# Designing a minibinder for ribosomal protein bS20

The target was small ribosomal subunit protein bS20 from a Planctomycetota bacterium.

Target sequence: MANSLQAKKRIRQNEKSRLRNKGAKSEIKTLTKKFHSMVESQDKAGAESAFQELSSCLDKAAKNNLYHRNNIARQKSTIAGLLAGLNG

Starting binder: QSFRSRLNELMYGMMEESLESDLGKELDETYDELEREINEAFNRESRLSEEEQEEALERLRREAEDYAREVRELREELEREFEEEEEDQ

Structure prediction before any mutation:
């Protein structure tokens, strides 16, 4: 249960941010689904393009404090790994 | 539905749970372990029989469900602690 005070602060702050940033979250969900669709079809060029688009959107979300940086970094690492698997 | 498609769906679901919760470092190790295991299944696809693929998918599905449950439980615990603090005002 370490660091639960910081997690509580994050939940409180995120509630207000969620209401203001509904459109940005919807865009992230859309781009995530697009990227995974390209990975599913093994469309390397499409996946590369979708990766760049999604990565940029995630970076903007972190810059604007829509999500914690740790969460965004993890998502970017996951999609980079999936893209690398297509090239292997 | 192919093995790769089903693995991709598990990865997508894991990512959605992580984004929805927005818990910073909490459960990082659980996320990383699940991601690693899904990637290993991707890498072994051509070496697995259909039966082995189904076994891997069932195990990974259970682990993904466990991750989602852990996220929900932690969030509910933190929300309850918030309510208790506000009542002490």
């Amino acid at each position: 249960m370490a660091n639960s005070l910081q997690a509580k602060k994050r939940i409180r702050q995120n509630e207000k941010s969620r209401l203001r940033n509904k459109g940005a979250k919807s865009e992230i969900k859309t781009l995530t689904k697009k990227f995974h669709s390209m990975v599913e079809s093994q469309d390397k060029a499409g996946a590369e393009s979708a990766f760049q688009e999604l990565s940029s959107c995630l970076d903007k979300a972190a810059k604007n404090n829509l999500y914690h940086r740790n969460n965004i970094a993890r998502q970017k690492s996951t999609i980079a790994g999936l893209l690398a698997g297509l090239n292997g | 539905q192919s093995f790769r498609s089903r693995l991709n769906e598990l990865m997508y679901g894991m990512m959605e749970e992580s984004l929805e919760s927005d818990l910073g470092k909490e459960l990082d190790e659980t996320y990383d372990e699940l991601e690693r295991e899904i990637n290993e299944a991707f890498n072994r696809e051509s070496r697995l029989s259909e039966e082995e693929q189904e076994e891997a998918l069932e195990r990974l599905r259970r682990e993904a469900e466990d991750y989602a449950r852990e996220v929900r439980e932690l969030r509910e615990e933190l929300e309850r602690e918030f309510e208790e603090e506000e009542e002490d005002q």

Every structure and outcome here came from a model's prediction, and none from an experiment.

## Serine 18 to glutamate, aspartate 28 to glutamate

We begin with two polar binder residues. Ser18, in the first helix, hydrogen-bonded to the target's Asn71 and Gln75, while Asp28, in the second, formed a salt bridge with target Arg74. This candidate came out far behind the starting design in the prediction. No reliable binding pose emerged, perhaps because the longer side chains overshot their partners.

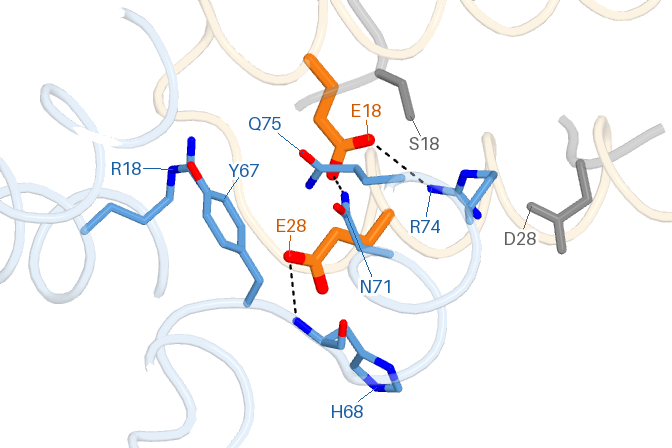
Serine 18 and aspartate 28 to glutamate near Asn71, Arg74 and Gln75, with old side chains gray, new ones orange and target residues blue. These views use one predicted model apiece and draw its polar contacts as dashes; some don't hold up in repeat predictions, and the text doesn't count them.

## Arginine 4 to lysine, aspartate 22 to serine, phenylalanine 82 to leucine

Arg4 only grazed the target, and Phe82, in the third helix, had no lasting contact. The loop residue Asp22 engaged target Tyr67, His68 and Asn71. The calculation disfavored the candidate. The binder shifted, and Ser22 merely brushed target Glu15 and Arg18, suggesting that the loop had lost an anchor.

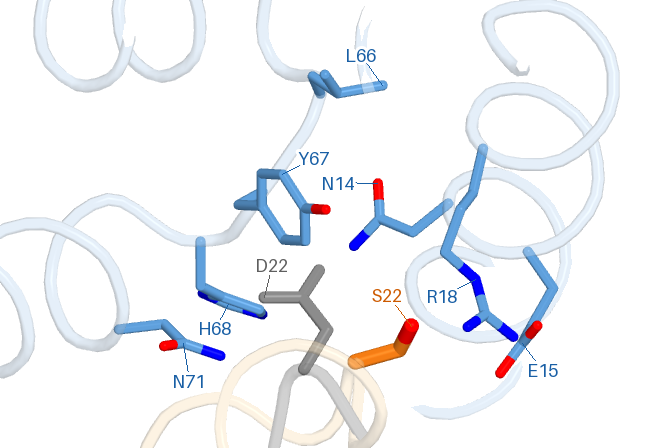
Aspartate 22 to serine, near target Arg18, Tyr67 and His68.

## Leucine 19 to methionine, tyrosine 31 to asparagine, phenylalanine 82 to isoleucine

Leu19, late in the first helix, rested against target Tyr67 and Gln75. Tyr31, in the second, lay on target Arg74 and hydrogen-bonded to Thr78, while Phe82 was uninvolved. These mutations were predicted to be very damaging, leaving no dependable pose. Asparagine may have been too small to replace the ring, though that change was not tested alone.

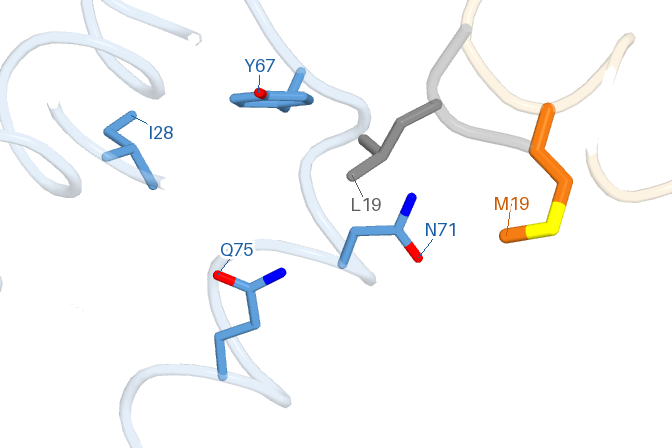
Leucine 19 to methionine, near target Tyr67 and Gln75.

## Methionine 15 to leucine, serine 18 to asparagine, phenylalanine 42 to arginine

Met15, in the first helix, nestled against target Gln75, Thr78 and Ile79, and Ser18 bonded to Asn71 and Gln75. Phe42, in the second, touched target Leu82. The candidate fell far behind, and the model could not place it with confidence. Branching at 15 or a charge beside the target's leucine could have been responsible.

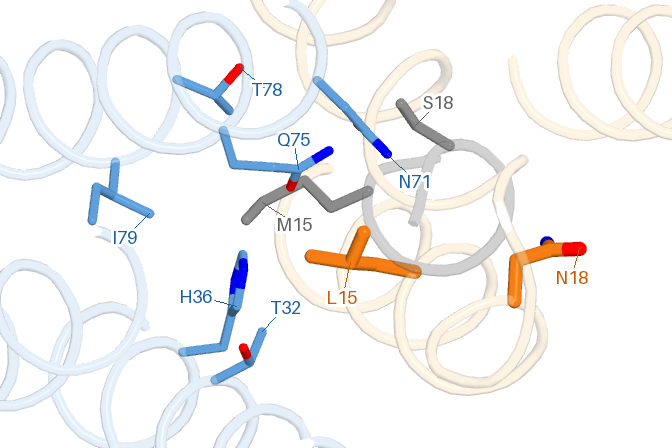
Methionine 15 to leucine and serine 18 to asparagine, overlaid on the earlier pose near target Asn71, Gln75 and Ile79.

## Leucine 19 to arginine, aspartate 22 to proline

Both Leu19 and Asp22 leaned on target Tyr67, and Asp22 also bonded to the His68 backbone. The calculation strongly disfavored the pair and found no convincing pose. Arginine put a charge in a packing position, and proline restricts the backbone and lacks a polar side chain, so either could have hurt.

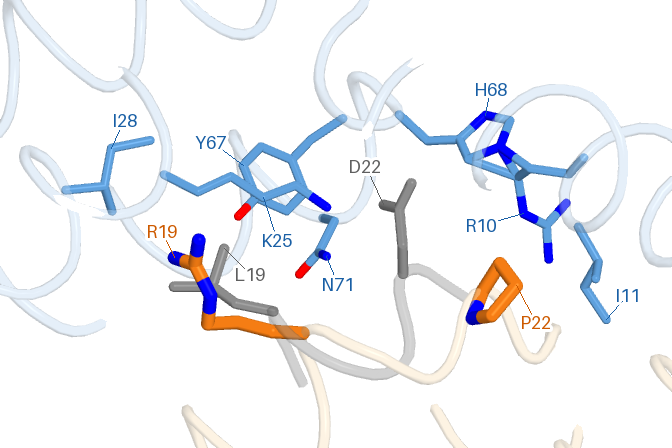
Leucine 19 to arginine and aspartate 22 to proline, overlaid on the earlier pose near target Tyr67 and His68.

## Leucine 23 to aspartate, glutamate 26 to isoleucine

Neither Leu23, in the loop, nor Glu26, early in the second helix, touched the target consistently. The candidate came out far behind, with no trustworthy pose. The contacts did not explain this, although swapping polar and nonpolar character might have disturbed the binder's own turn.

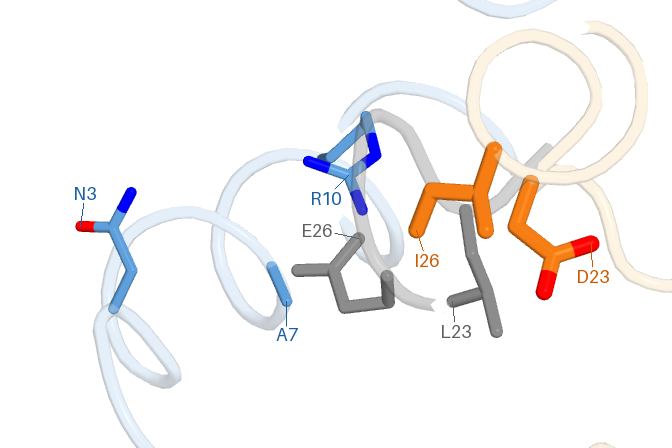
Leucine 23 to aspartate and glutamate 26 to isoleucine, overlaid on the earlier pose with target Asn3, Ala7 and Arg10.

## Asparagine 39 to phenylalanine

Asn39, in the second helix, had no regular partner on the target. The mutation was predicted to be advantageous, and this candidate became the current lead. Phe39 settled onto target Gly81 and Leu82. Because glycine has no side chain, it probably left room for a ring to cover unused nonpolar surface.

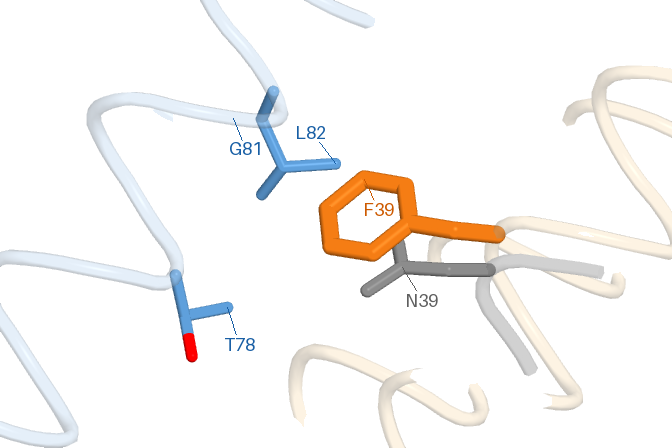
Asparagine 39 to phenylalanine, near target Gly81 and Leu82.

## Glutamate 35 to arginine

One helical turn away, Glu35 touched and hydrogen-bonded to target Thr78. Arginine came out behind the current lead. It kept those contacts and reached the backbone of target Arg74, but binder Met15 and Leu23 lost backbone hydrogen bonds. A positive charge may have been unwelcome so near that arginine.

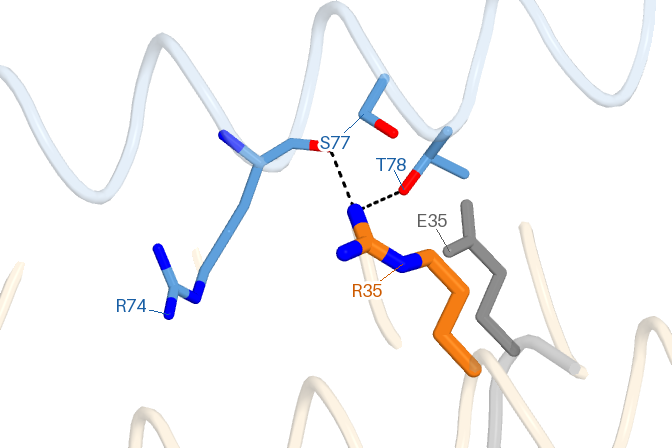
Glutamate 35 to arginine, near target Arg74 and Thr78.

## Tyrosine 12 to phenylalanine, serine 18 to asparagine, glutamate 87 to aspartate

Tyr12, in the first helix, lay against target Thr32 and His36. Ser18 now bonded to target Asn71 and Arg74, and Glu87, in the third helix, touched neither these nor other target residues steadily. The calculation favored this candidate, making it the current lead.

Phe12 added contacts with target Phe35 and Leu82, plausibly because a ring without a hydroxyl suited that nonpolar patch. Asn18 bonded to the target's Asn71 backbone and both bonded to and rested on Arg74, while Asp87 made no contact. Credit could not be divided, but Asn18 was evidently workable here despite its earlier showing with other mutations.

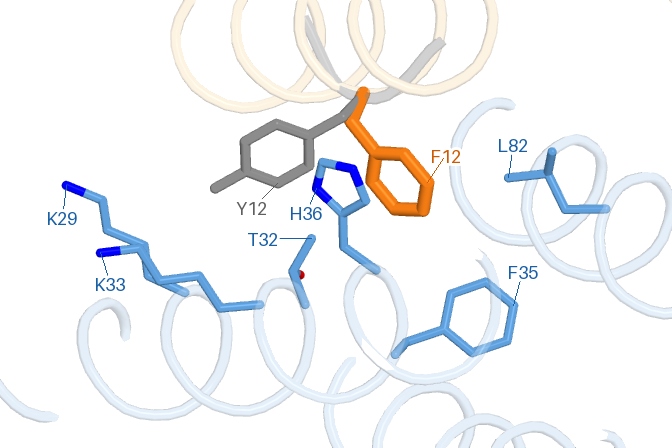
Tyrosine 12 to phenylalanine, near target Thr32, Phe35, His36 and Leu82.

## Leucine 19 to tryptophan, phenylalanine 82 to alanine

Leu19 still sat against target Tyr67 and Gln75, and Phe82 now touched target Ile11. The pair was predicted to be highly damaging. Trp19 additionally reached target Ile28 and Leu58, but binder Asn18 lost its bond to the Asn71 backbone, and Ala82 lost contact. The larger ring may have displaced its neighbor.

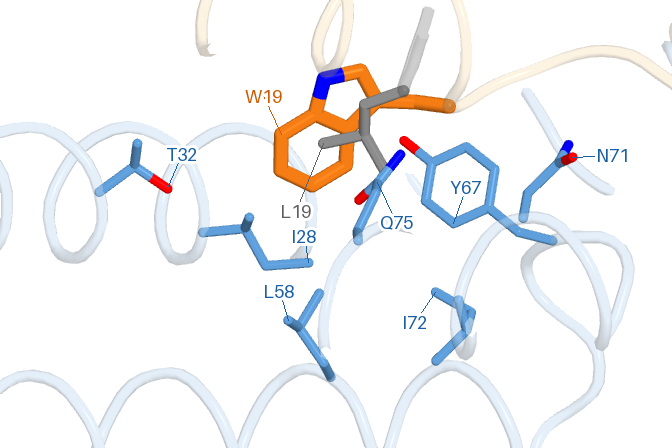
Leucine 19 to tryptophan, near target Ile28, Leu58 and Tyr67.

## Phenylalanine 12 to tyrosine, leucine 19 to isoleucine, glutamate 86 to tyrosine

Phe12 occupied the patch around target Phe35, Leu19 met Tyr67 and Gln75, and Glu86, in the third helix, grazed Lys8. This candidate trailed in the prediction. Ile19 kept its partners and added target Ile28, while Tyr86 made no lasting contact. Tyr12 lost target Phe35 and Leu82, consistent with a preference for phenylalanine there.

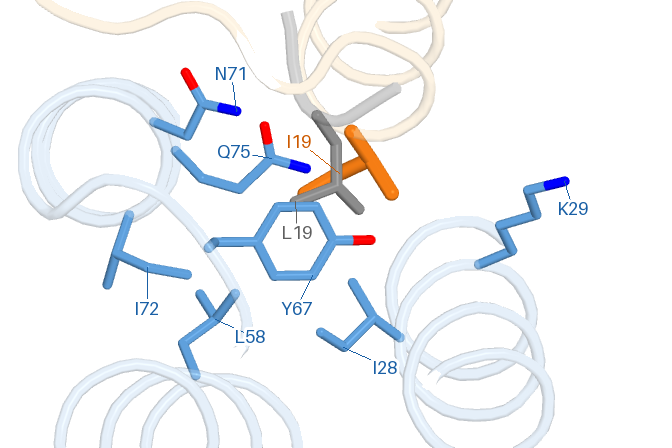
Leucine 19 to isoleucine, near target Ile28, Tyr67 and Gln75.

## Phenylalanine 42 to tyrosine, glutamate 58 to arginine

In the current lead, neither Phe42 nor the third helix's Glu58 held a steady target contact. The candidate came out ahead in the prediction and took over as the current lead. Tyr42 rested on target Leu82, which may explain the gain, though Arg58 could have acted indirectly without touching the target.

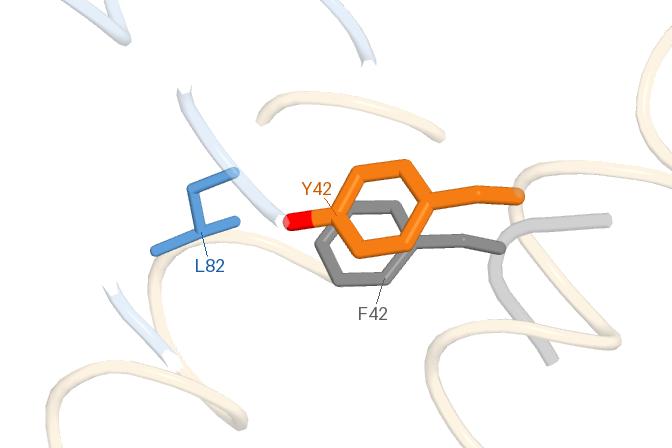
Phenylalanine 42 to tyrosine, beside target Leu82.

## Phenylalanine 12 to leucine, leucine 19 to glutamate, phenylalanine 39 to leucine

Phe12 and Phe39 both contacted target Leu82, while Leu19 packed against Tyr67 and Gln75. The calculation weighed heavily against this candidate and yielded no credible pose. Shrinking both rings while charging position 19 probably removed too much nonpolar packing.

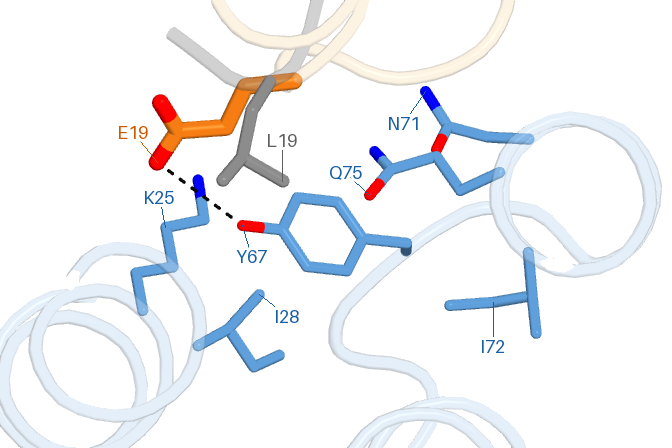
Leucine 19 to glutamate, near target Tyr67 and Gln75.

## Serine 5 to asparagine

Near the start of the first helix, Ser5 hydrogen-bonded to target Glu40. This single mutation was predicted to be severely damaging. Asn5 bonded to the Glu40 backbone instead, binder Asn8 lost its bond to Glu40, and binder Glu9 came close to that like charge. The extra bulk seemed to upset a closely fitted polar cluster.

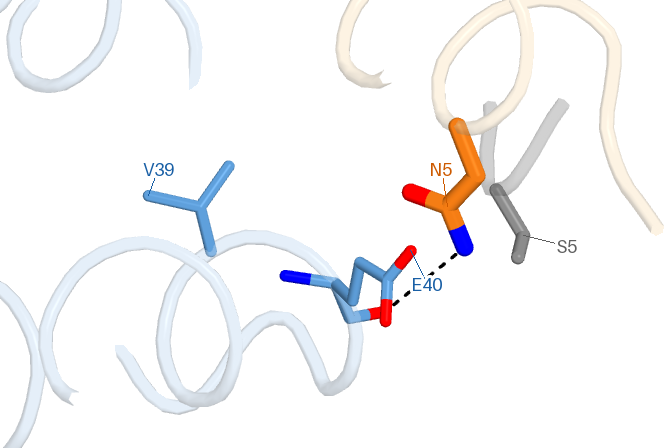
Serine 5 to asparagine, near target Val39 and Glu40.

## Methionine 15 to tyrosine, glycine 24 to serine, glutamine 89 to glutamate

Met15 lay against target Gln75, Thr78 and Ile79, the loop's Gly24 bonded through its backbone to Arg74, and the terminal Gln89 was free. The candidate finished far behind in the prediction. The binder moved, Tyr15 reached target Thr32 as binder Phe12 lost it, and Ser24 let go of Arg74. Crowding at 15 or a less flexible loop might account for this.

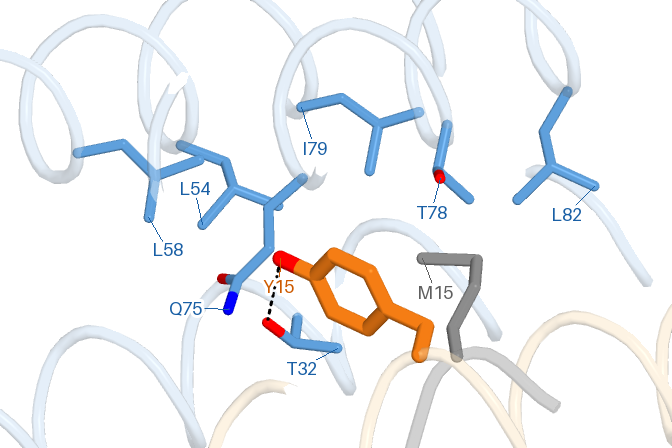
Methionine 15 to tyrosine, near target Thr32, Gln75 and Ile79.

## Leucine 19 to valine, glutamate 35 to glutamine, glutamine 89 to isoleucine

Leu19 touched target Tyr67 and Gln75, Glu35 held Thr78, and Gln89 had no partner. These mutations were strongly disfavored by the calculation. In a shifted pose, Val19 packed against target Ile28 and Lys29, Gln35 bonded to Ser77 and Thr78, and binder Asn18 and Leu27 no longer rested on Arg74. Valine may have been too short to preserve the fit.

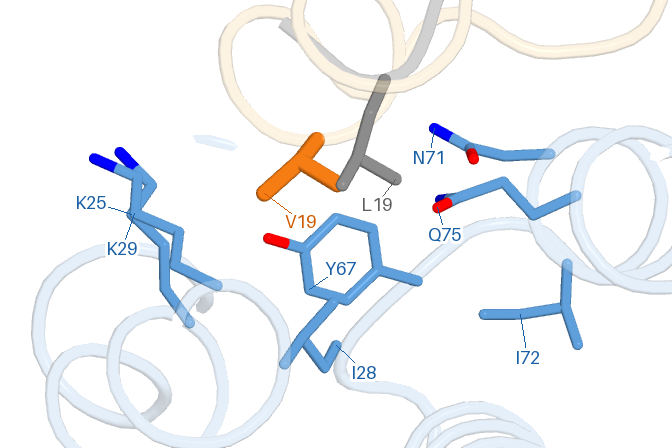
Leucine 19 to valine, near target Ile28, Lys29 and Tyr67.

## Aspartate 22 to serine

Asp22 leaned on target Tyr67 and bonded to His68. Tested alone, serine came out behind the current lead. It kept a backbone bond to His68 but lost Tyr67 and the bond to the His68 backbone, while binder Asp28 released target Asn70. Aspartate's longer, charged side chain probably held the loop in place.

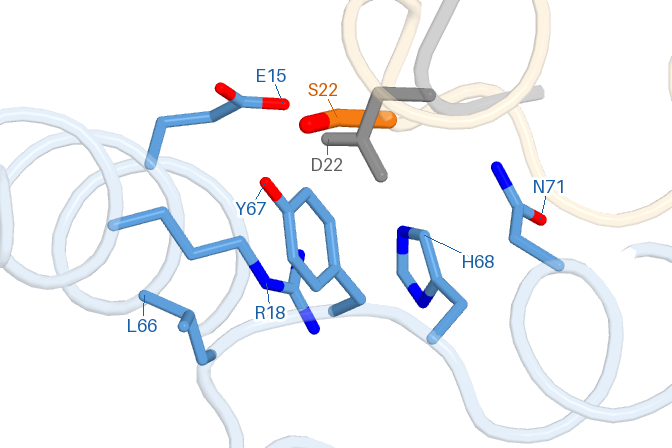
Aspartate 22 to serine, near target Tyr67 and His68.

## The final design and the target's preferences

The best candidate was the one that added Tyr42 and Arg58 to the retained Phe39, Phe12, Asn18 and Asp87. It came out far ahead of the starting design in the prediction, with a confidently modelled interface.

Final binder: QSFRSRLNELMFGMMEENLESDLGKELDETYDELEREIFEAYNRESRLSEEEQEEALRRLRREAEDYAREVRELREELEREFEEEEDDQ

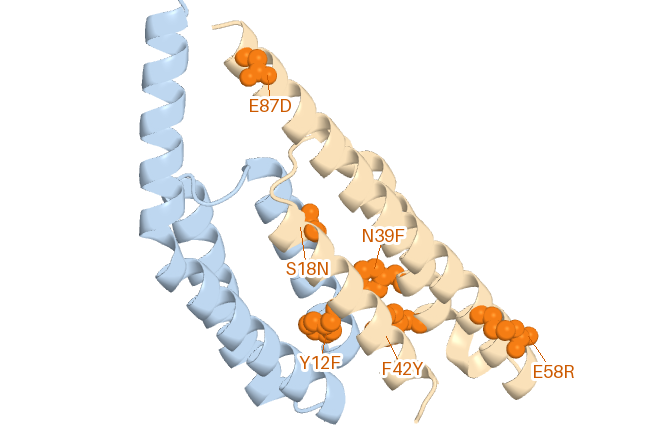
The final complex, with the target pale blue, the binder pale orange and side chains that differ from the start as orange spheres.

The predictions favored aromatic binder residues around target Leu82: phenylalanine at 39, the only gain isolated by a single mutation, together with phenylalanine at 12 and tyrosine at 42. They also favored keeping Met15 against target Ile79 and Leu19 against Tyr67, although replacements at those positions always came with other mutations.

Among the polar contacts, the predictions favored a small serine at 5 for target Glu40, aspartate at 22 for Tyr67 and His68, and glutamate at 35 for Thr78. Binder Asn18, Asp28, Tyr31 and the loop backbone surrounded the target's Asn71 and Arg74. The calculations argued against enlarging position 5, shortening 22, making 35 positive or putting charges at packing positions, and added contacts were often no help when established ones were lost.